# Substitutions in a Nanobody Against a Peptidase S24/S26 Domain Protein

The target is the peptidase S24/S26A/S26B/S26C domain-containing protein from Aurantimonas sp. 22II-16-19i.

Target sequence: MGYLADGSIVLYSDRHALPLPDMIGQVIVVGLYDGQVLLKRLLRGSEPGLFDLESINGPTLSDRRVEWFSHVDFIIPPWRASQMRLP

Starting nanobody, numbered sequentially from its first residue: QVKLEESGGGLVQAGGSLRLSCAASERSASRHPMAWFRQAPGAEREFVAVINSDGDSTYYADSVKGRFTISRDNAKVTVYLQMNNLKREDTAVYFCAVLKLDDTPGYLIARIYWGQGTQVTVSS

Here is the predicted structure of the unmutated complex.
Amino acid sequence: MGYLADGSIVLYSDRHALPLPDMIGQVIVVGLYDGQVLLKRLLRGSEPGLFDLESINGPTLSDRRVEWFSHVDFIIPPWRASQMRLP
Amino acid sequence: QVKLEESGGGLVQAGGSLRLSCAASERSASRHPMAWFRQAPGAEREFVAVINSDGDSTYYADSVKGRFTISRDNAKVTVYLQMNNLKREDTAVYFCAVLKLDDTPGYLIARIYWGQGTQVTVSS
């Protein structure tokens, strides 16, 4: 997963309570315990069970606990995003 | 969870037509975009077409543009795929999907809910 155009819709299907081995170093979808759903590059944090969540266009979130992990399955181009959102 | 049931697949000669249907078990599916994907033997699942919740905006993969038409009937919570001028390359299992946007404001992330698929086989 490389550069993502503004307004693209990232699609995922499976939520895993633990990261799959091939997710480390990749851009994935994560769910945090506060309900946020984010697209981040997943890195190991300073201790087991903690993760660094690296932004493409922003600061890295260090040593976070993550509720669930998912691979990105598909990406829809940006001219679709406004038409696919609920009001 | 949304349950999706596809129908209308089968065997058809090249140049022929089929219409696929997919009914959702939950009324709430009518508020989300719905899509068709397909998976040929030995290949990865690929996007075919998507339609927004209101039914007034559609997008198609280049390989099917002009031949396939996606539509929906929100009263029946059903999405359709009209497939015309079918080619051998269209042989695949076709999957219906609901694209449920997460409740978090400002995010462009959606969860896919898949149907079980319906086989389309195009013979020469």

Nothing here has been measured in a lab: the structures are computed models, and each effect is called from how favorably a structure prediction model rates the interface.

## Arg111 to Met

The first substitution is in CDR3. Arg111 of the binder lies against the target's Tyr12 and Arg15, and its side chain hydrogen-bonds to the backbone of Ser13. It also sits close to the like charge of Arg15.

Scoring of Arg111 to Met against the target places it below the running best, as a prediction, so the starting design stays. Met111 still rests on Tyr12, Ser13 and Arg15, but the pose shifts, and binder Asp102 loses its hydrogen bond to Tyr12 and its contact with Val37. A likely reason is that methionine, being neutral and nonpolar, cannot replace arginine's hydrogen bond, even though it removes the like-charge pairing.

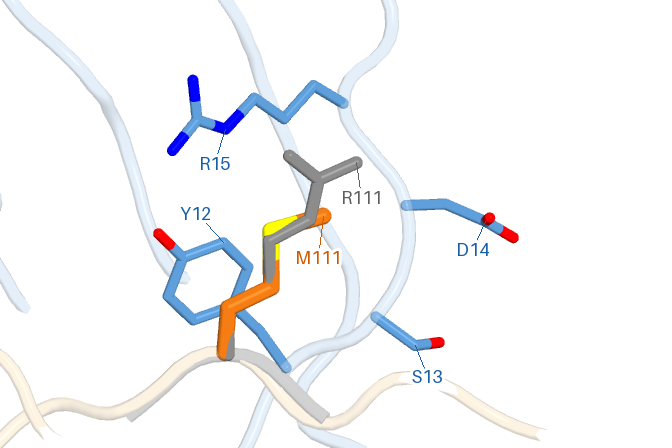
Arg111 to Met in close-up, with the old side chain gray, the new one orange and target residues Tyr12, Ser13, Asp14 and Arg15 blue. Here and below, any dashes link polar atoms that lie close in one sampled model; only those that persist from model to model count as bonds in the text.

## Pro105 to Asp

Pro105 is also in CDR3, and in the starting model it has no steady contact with the target. This substitution puts a small, negatively charged side chain there.

Predicted binding of the binder after Pro105 to Asp is better than that of the running best, and the change is carried forward. Asp105 itself only grazes the target's Leu38. Other binder residues move more: Phe47 meets Ile76, Val50 meets Trp79 and Tyr107 meets Leu4, while Tyr59 gives up Arg80. The contacts at position 105 are too slight to explain the gain, so its cause stays open.

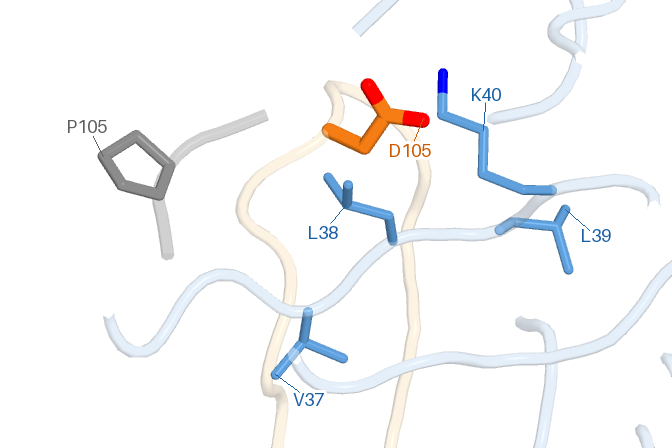
Pro105 to Asp in close-up, with the old binder laid onto the new pose and target residues Val37, Leu38, Leu39 and Lys40 drawn.

## Ala110 to Met

Ala110 lies in the part of CDR3 that runs beside a target strand. Its backbone hydrogen-bonds with the backbones of Val10 and Tyr12, while its small side chain adds no noted contact.

All told, the Ala110 to Met variant is predicted to bind the target more strongly, and it becomes the running best. Both backbone links remain, and the new side chain reaches the target's Ile9, Leu11 and Pro87. The pose also shifts, bringing binder Pro33 to Leu86 and both Phe47 and Val50 to Met84. The longer, nonpolar side chain probably helps by covering a greasy patch that alanine is too short to reach, though the shift may contribute.

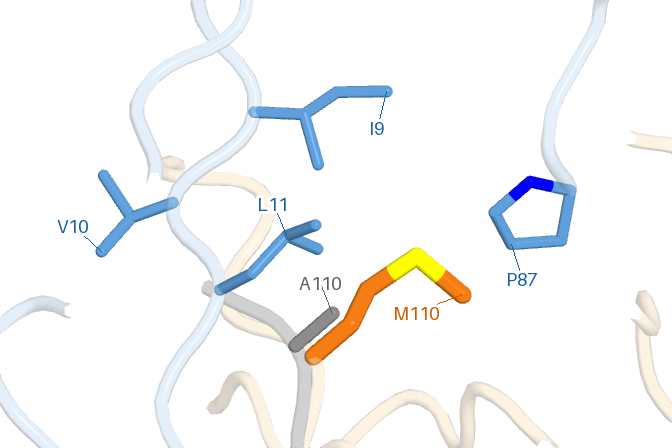
Ala110 to Met in close-up, with target residues Ile9, Val10, Leu11 and Pro87 drawn.

## Thr104 to Gln

In CDR3, Thr104 touches the target's Gln36, and its side chain hydrogen-bonds to the backbone of Val37. Glutamine keeps the position polar but is longer.

Scoring of Thr104 to Gln against the target places it about level with the running best, by prediction, and the running best is kept. Gln104 has no steady contact with the target, and binder Ser57, in CDR2, loses a hydrogen bond to Arg85. That these losses cost so little suggests that threonine's contacts carry little weight in the model.

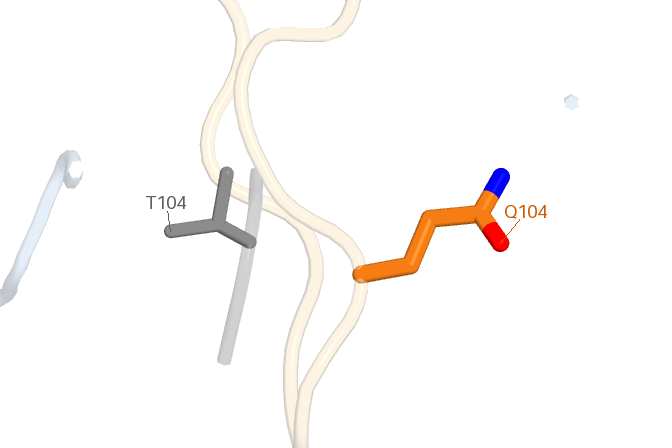
Thr104 to Gln in close-up, with the old binder laid onto the new pose and no target residue near enough to be drawn.

## Ile109 to Arg

Ile109 sits in CDR3 among the target's Tyr12, Val29, Val37, Leu38 and Leu39, a largely nonpolar set of neighbors. The substitution brings in a long, positively charged side chain.

Binding of the binder after Ile109 to Arg is predicted to be far worse than that of the running best, which stays in place. The model does not settle on a trustworthy pose, so the new contacts cannot be read. The likely problem is placing a charge where the surroundings are mostly greasy.

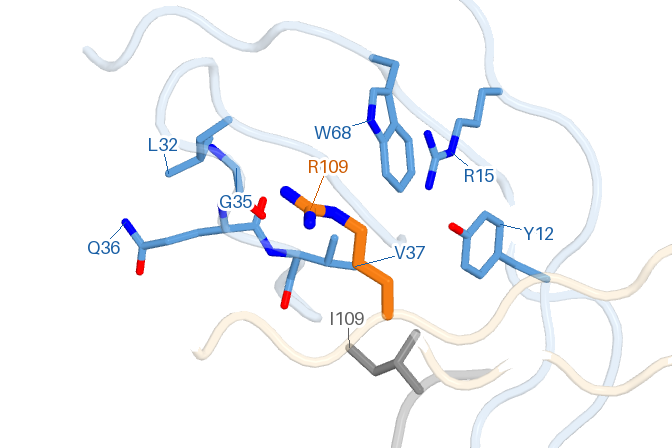
Ile109 to Arg in close-up, with the variant laid onto the earlier design's pose and target residues Tyr12, Arg15, Leu32, Gly35, Gln36, Val37 and Trp68 drawn.

## Ile112 to Val

Ile112, near the end of CDR3, presses against the target's Leu11, Tyr12 and Phe74, and its backbone hydrogen-bonds with that of Tyr12. Valine is similar in character but slightly smaller.

All told, the Ile112 to Val variant is predicted to bind the target more weakly, and the running best is unchanged. Val112 keeps the backbone link and touches Leu11, Tyr12 and Ser13, but no longer Phe74. Binder Trp114 leaves Phe74 too, although Phe47 arrives there. The shorter side chain probably fills the space beside Phe74 less well.

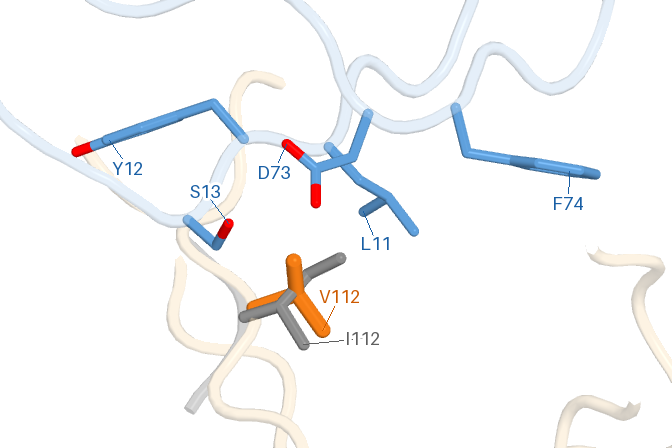
Ile112 to Val in close-up, with target residues Leu11, Tyr12, Ser13, Asp73 and Phe74 drawn.

## Ile112 to Trp

The same position now receives a much larger side chain. The isoleucine being replaced has the contacts just described, with Leu11, Tyr12 and Phe74 of the target.

Scoring of Ile112 to Trp against the target places it far below the running best, as a prediction, and the isoleucine stays. The pose shifts, Trp112 finds no steady contact, and the backbone link to Tyr12 is gone, as is binder Trp114's contact with Phe74. The space around Ile112 is probably too tight for tryptophan's bulk.

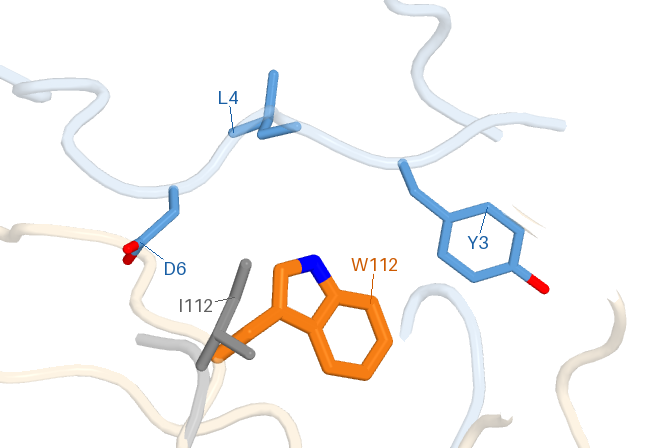
Ile112 to Trp in close-up, with the old binder laid onto the new pose and target residues Tyr3, Leu4 and Asp6 drawn.

## Asp103 to Val

Asp103 in CDR3 makes only faint contact with the target's Val37. Valine removes the negative charge and offers a nonpolar side chain.

Predicted binding of the binder after Asp103 to Val is about on par with that of the running best, which is kept. Residue 103 gains a backbone-to-backbone hydrogen bond with Val37, binder Thr104 also meets Val37, and Met110 reaches Leu86. Ser57 loses its bond to Arg85. Gains and losses may roughly cancel, and the original charge seems to matter little.

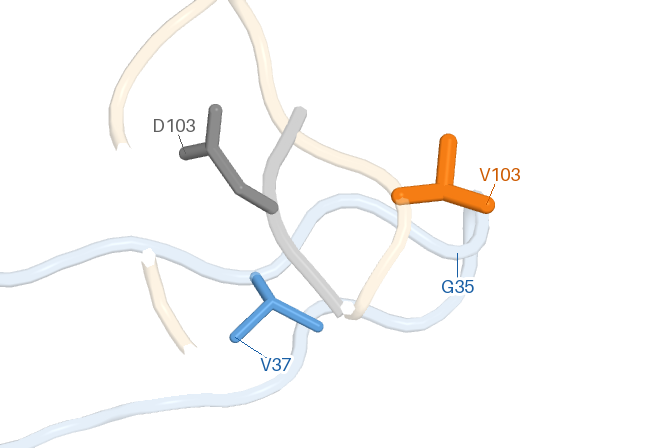
Asp103 to Val in close-up, with target residues Gly35 and Val37 drawn.

## Tyr59 to Arg

Tyr59, in CDR2, hydrogen-bonds to the target's Arg80 and lies against Arg80, Gln83 and Met84. Arginine replaces its aromatic ring with a flexible, positively charged chain.

All told, the Tyr59 to Arg variant is predicted to bind the target more weakly, and tyrosine remains. Arg59 turns to Trp79 and the backbone of Pro78, and the pose shifts: binder Pro33 leaves Leu86, while Phe47 and Val50 leave Met84. A positive charge is probably a poor neighbor for the target's own Arg80.

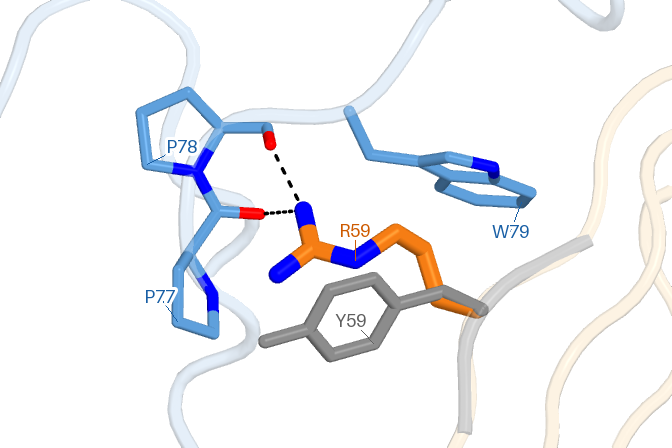
Tyr59 to Arg in close-up, with the old binder laid onto the new pose and target residues Pro77, Pro78 and Trp79 drawn.

## Asp105 to Phe

The aspartate carried forward at position 105 rests against the target's Leu38. Here it is exchanged for a large aromatic side chain.

Scoring of Asp105 to Phe against the target places it about level with the running best, by prediction, so Asp105 stays. Phe105 touches Leu38 as well, and Ser57 loses its bond to Arg85. With the same local contact before and after, this position appears tolerant of both charge and bulk.

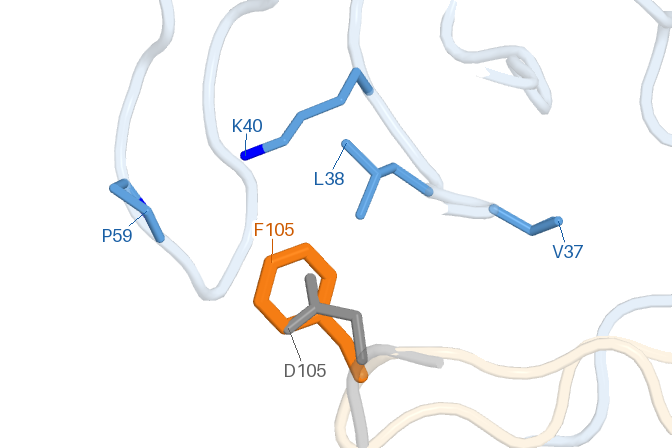
Asp105 to Phe in close-up, with target residues Val37, Leu38, Lys40 and Pro59 drawn.

## Asp102 to Val

Asp102 in CDR3 forms a salt bridge with the target's Arg15, hydrogen-bonds to Tyr12 and also touches Tyr12 and Val37. Valine can offer neither the charge nor the hydrogen bond.

Binding of the binder after Asp102 to Val is predicted to be about on par with that of the running best, which does not change. Val102 keeps the contacts with Tyr12 and Val37. Nonpolar contact may make up for the missing polar links.

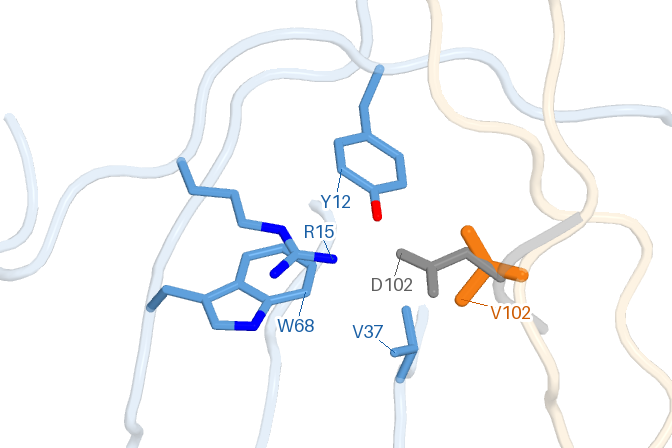
Asp102 to Val in close-up, with target residues Tyr12, Arg15, Val37 and Trp68 drawn.

## Tyr107 to Phe

Tyr107, in CDR3, leans on the target's Leu39. Phenylalanine keeps the ring and drops the hydroxyl group.

All told, the Tyr107 to Phe variant is predicted to bind the target about equally well, and Tyr107 is retained. Phe107 touches Leu4 and Ile56 as well as Leu39. The hydroxyl seems dispensable, and the extra nonpolar contacts bring no clear benefit.

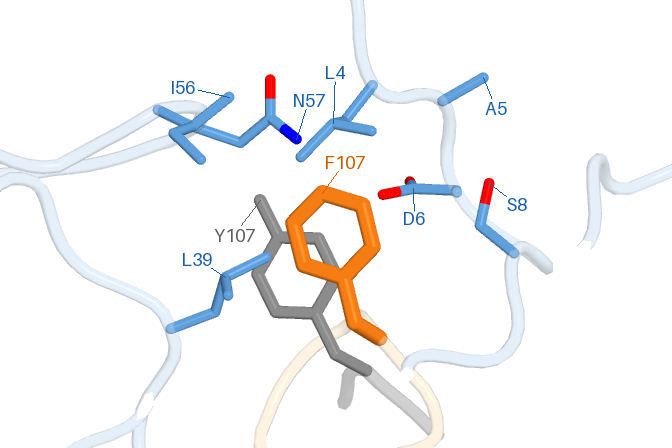
Tyr107 to Phe in close-up, with target residues Leu4, Ala5, Asp6, Ser8, Leu39, Ile56 and Asn57 drawn.

## Thr104 to Ser

Position 104 returns with a smaller side chain. Threonine's contacts are again Gln36 and the backbone of Val37.

Scoring of Thr104 to Ser against the target places it about level with the running best, as a prediction, and threonine stays. Ser104 has no steady contact, binder Ile109 loses Leu39, and Ser57 loses Arg85. As with glutamine, the vanished contacts seem to count for little.

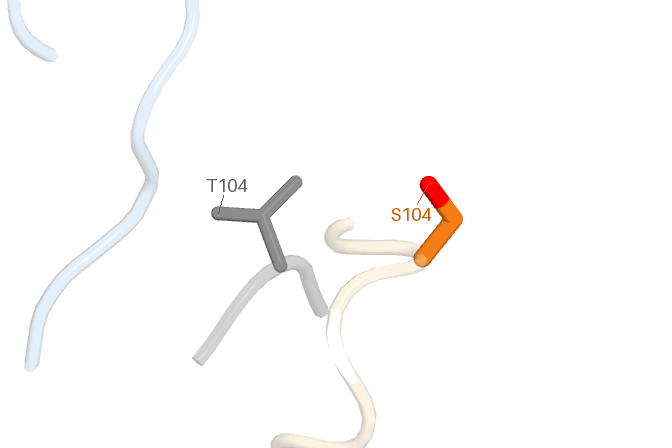
Thr104 to Ser in close-up, with the old binder laid onto the new pose and no target residue near enough to be drawn.

## Ile109 to Phe

Ile109 still sits among Tyr12, Val29, Val37, Leu38 and Leu39 of the target. This substitution keeps the position nonpolar but adds an aromatic ring.

Predicted binding of the binder after Ile109 to Phe is worse than that of the running best, so isoleucine is kept. Phe109 reaches Val10 and holds the other contacts except Tyr12. In CDR2, Val50 loses Leu86, and Ser57 loses hydrogen bonds to Arg85 and to the backbone of Met84. Greasy character alone is evidently not enough; the larger ring probably fits less comfortably.

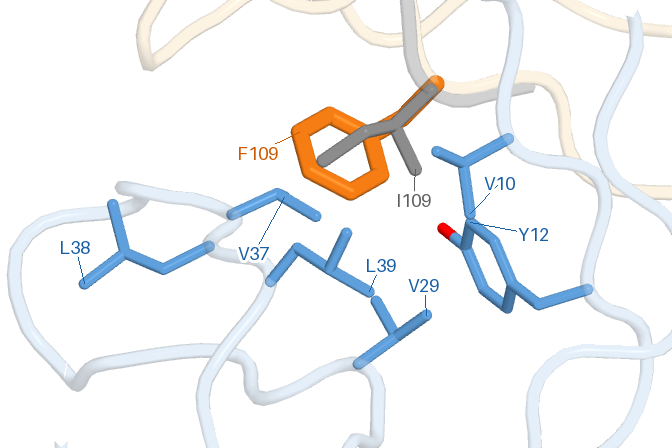
Ile109 to Phe in close-up, with target residues Val10, Tyr12, Val29, Val37, Leu38 and Leu39 drawn.

## Val50 to His

Val50, in CDR2, touches the target's Met84 and Leu86. Histidine is larger and more polar.

All told, the Val50 to His variant is predicted to bind the target about as strongly as before, and valine stays. His50 meets the same two residues, which fits the small effect. Ser57 loses its hydrogen bonds to Arg85 and the Met84 backbone, and binder Tyr107 gains Leu4.

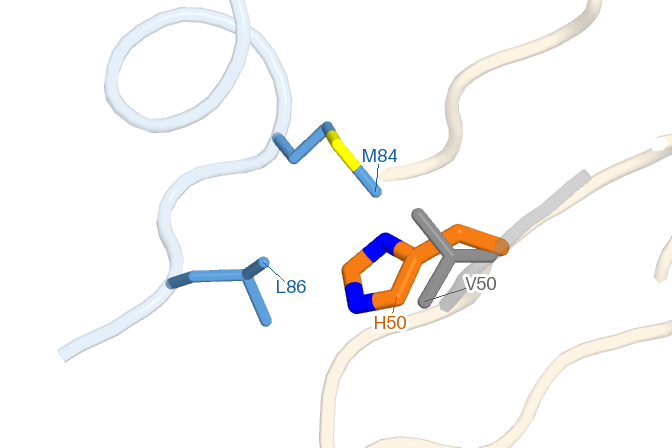
Val50 to His in close-up, with target residues Met84 and Leu86 drawn.

## Leu101 to Lys

Leu101 in CDR3 rests on the target's Pro87. Lysine is of similar length but carries a positive charge.

Scoring of Leu101 to Lys against the target places it about level with the running best, by prediction, and leucine is retained. Lys101 has no steady contact, so the touch on Pro87 appears to contribute little.

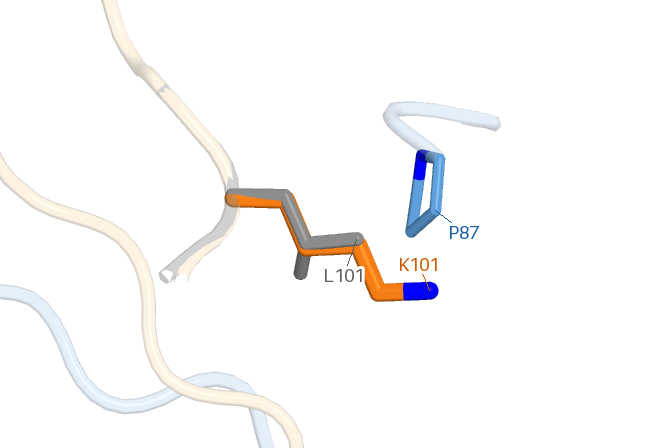
Leu101 to Lys in close-up, with target residue Pro87 drawn.

## Asp102 to Phe

Asp102, with its salt bridge to Arg15 and its hydrogen bond to Tyr12, is now exchanged for a bulky aromatic residue.

Binding of the binder after Asp102 to Phe is predicted to be worse than that of the running best, and aspartate stays. Phe102 touches Val37 but not Tyr12. Valine also gave up the polar links yet held level, so their loss alone does not explain the drop; phenylalanine's size is the likelier cause.

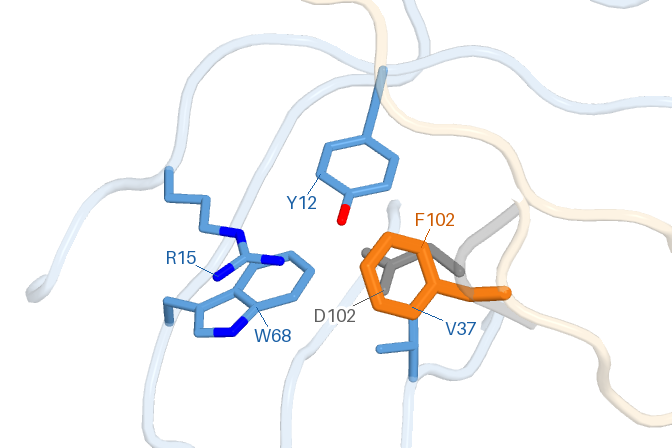
Asp102 to Phe in close-up, with target residues Tyr12, Arg15, Val37 and Trp68 drawn.

## Tyr107 to Asp

Tyr107 still leans on the target's Leu39. Aspartate is smaller, negatively charged and has no ring.

All told, the Tyr107 to Asp variant is predicted to bind the target more strongly, and it becomes the running best. Asp107 just brushes Leu39. Elsewhere in CDR3, Asp103 gains a backbone-to-backbone hydrogen bond with Val37, Thr104 meets Val37 and Ile109 reaches Val10, while Ser57 loses Arg85. The first two gains also appeared with Asp103 to Val, without a better result, so the contacts do not fully explain this one.

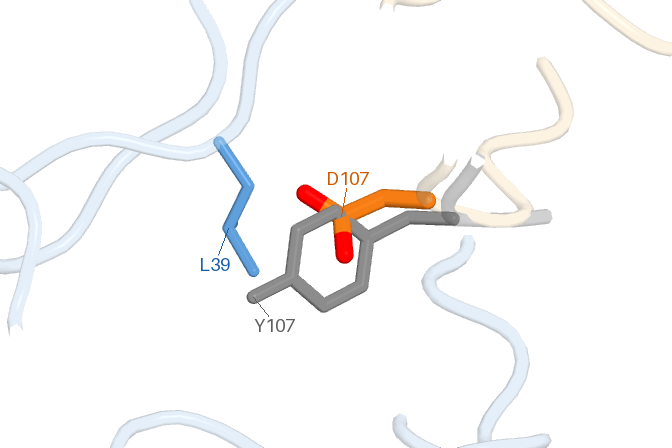
Tyr107 to Asp in close-up, with target residue Leu39 drawn.

## Ser57 to Pro

Ser57, in CDR2, lies against the target's Arg85. Proline is more rigid and has no hydroxyl group.

Scoring of Ser57 to Pro against the target places it about level with the running best, as a prediction, and serine is kept. Pro57 has only a light touch on Arg85. Binder Thr58 gains a hydrogen bond to the backbone of Met84, and Phe47 gains Leu11 and Ile76, but Val50 loses Leu86 and Tyr59 loses Arg80. These changes may offset one another.

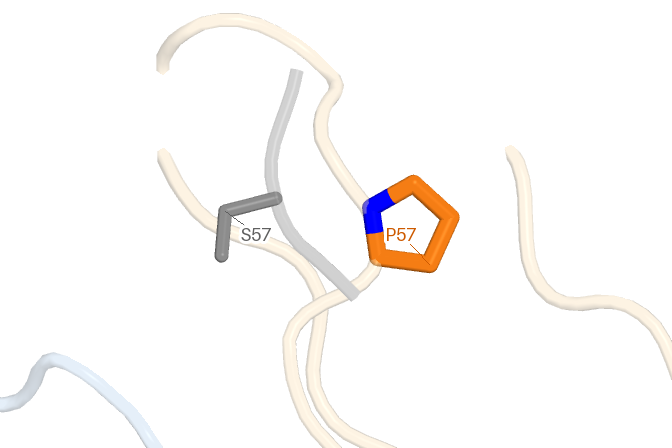
Ser57 to Pro in close-up, with the old binder laid onto the new pose and no target residue near enough to be drawn.

## The final design

The overall best design carries Pro105 to Asp, Ala110 to Met and Tyr107 to Asp. It is predicted to bind far better than the starting nanobody, with a confidently modelled interface.

Final nanobody sequence: QVKLEESGGGLVQAGGSLRLSCAASERSASRHPMAWFRQAPGAEREFVAVINSDGDSTYYADSVKGRFTISRDNAKVTVYLQMNNLKREDTAVYFCAVLKLDDTDGDLIMRIYWGQGTQVTVSS

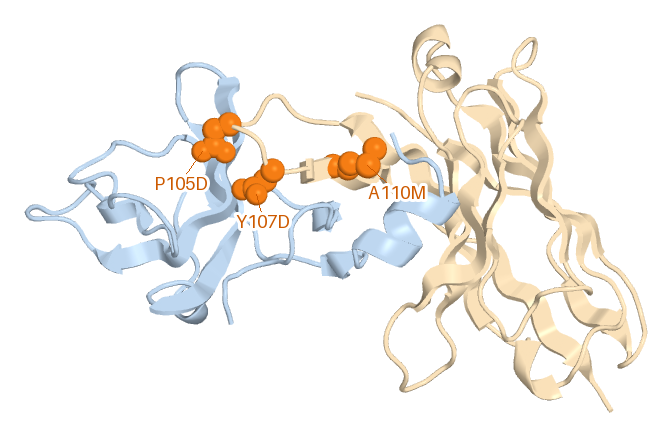
The whole final complex, with the target pale blue, the binder pale orange and the side chains that differ from the start shown as orange spheres.

## What this target wants from a binder

The predictions favor a CDR3 that runs along the target's Ile9 to Tyr12 strand with well-fitted nonpolar side chains. Positions 109 and 112 are the most sensitive of those tried. Both favor isoleucine: at 109, phenylalanine is worse and arginine far worse; at 112, valine is worse and tryptophan far worse. Charge at 109 and excess bulk at 112 are the clearest things to avoid. Position 110 favors methionine over alanine, probably for its reach across Ile9 and Leu11.

Around this core, polar groups matter in particular places. Arginine is favored over methionine at 111, beside Ser13, and tyrosine over arginine at 59, beside Arg80. Position 102 accepts aspartate or valine but not phenylalanine, so a modest size seems to matter more there than the salt bridge.

Aspartate is favored over proline at 105 and over tyrosine at 107, but the contacts do not say why, and phenylalanine does as well as aspartate at 105. The single substitutions tried at 50, 57, 101 and 103, and both at 104, change little, so the predictions favor spending less effort there and protecting the fit at 109 and 112.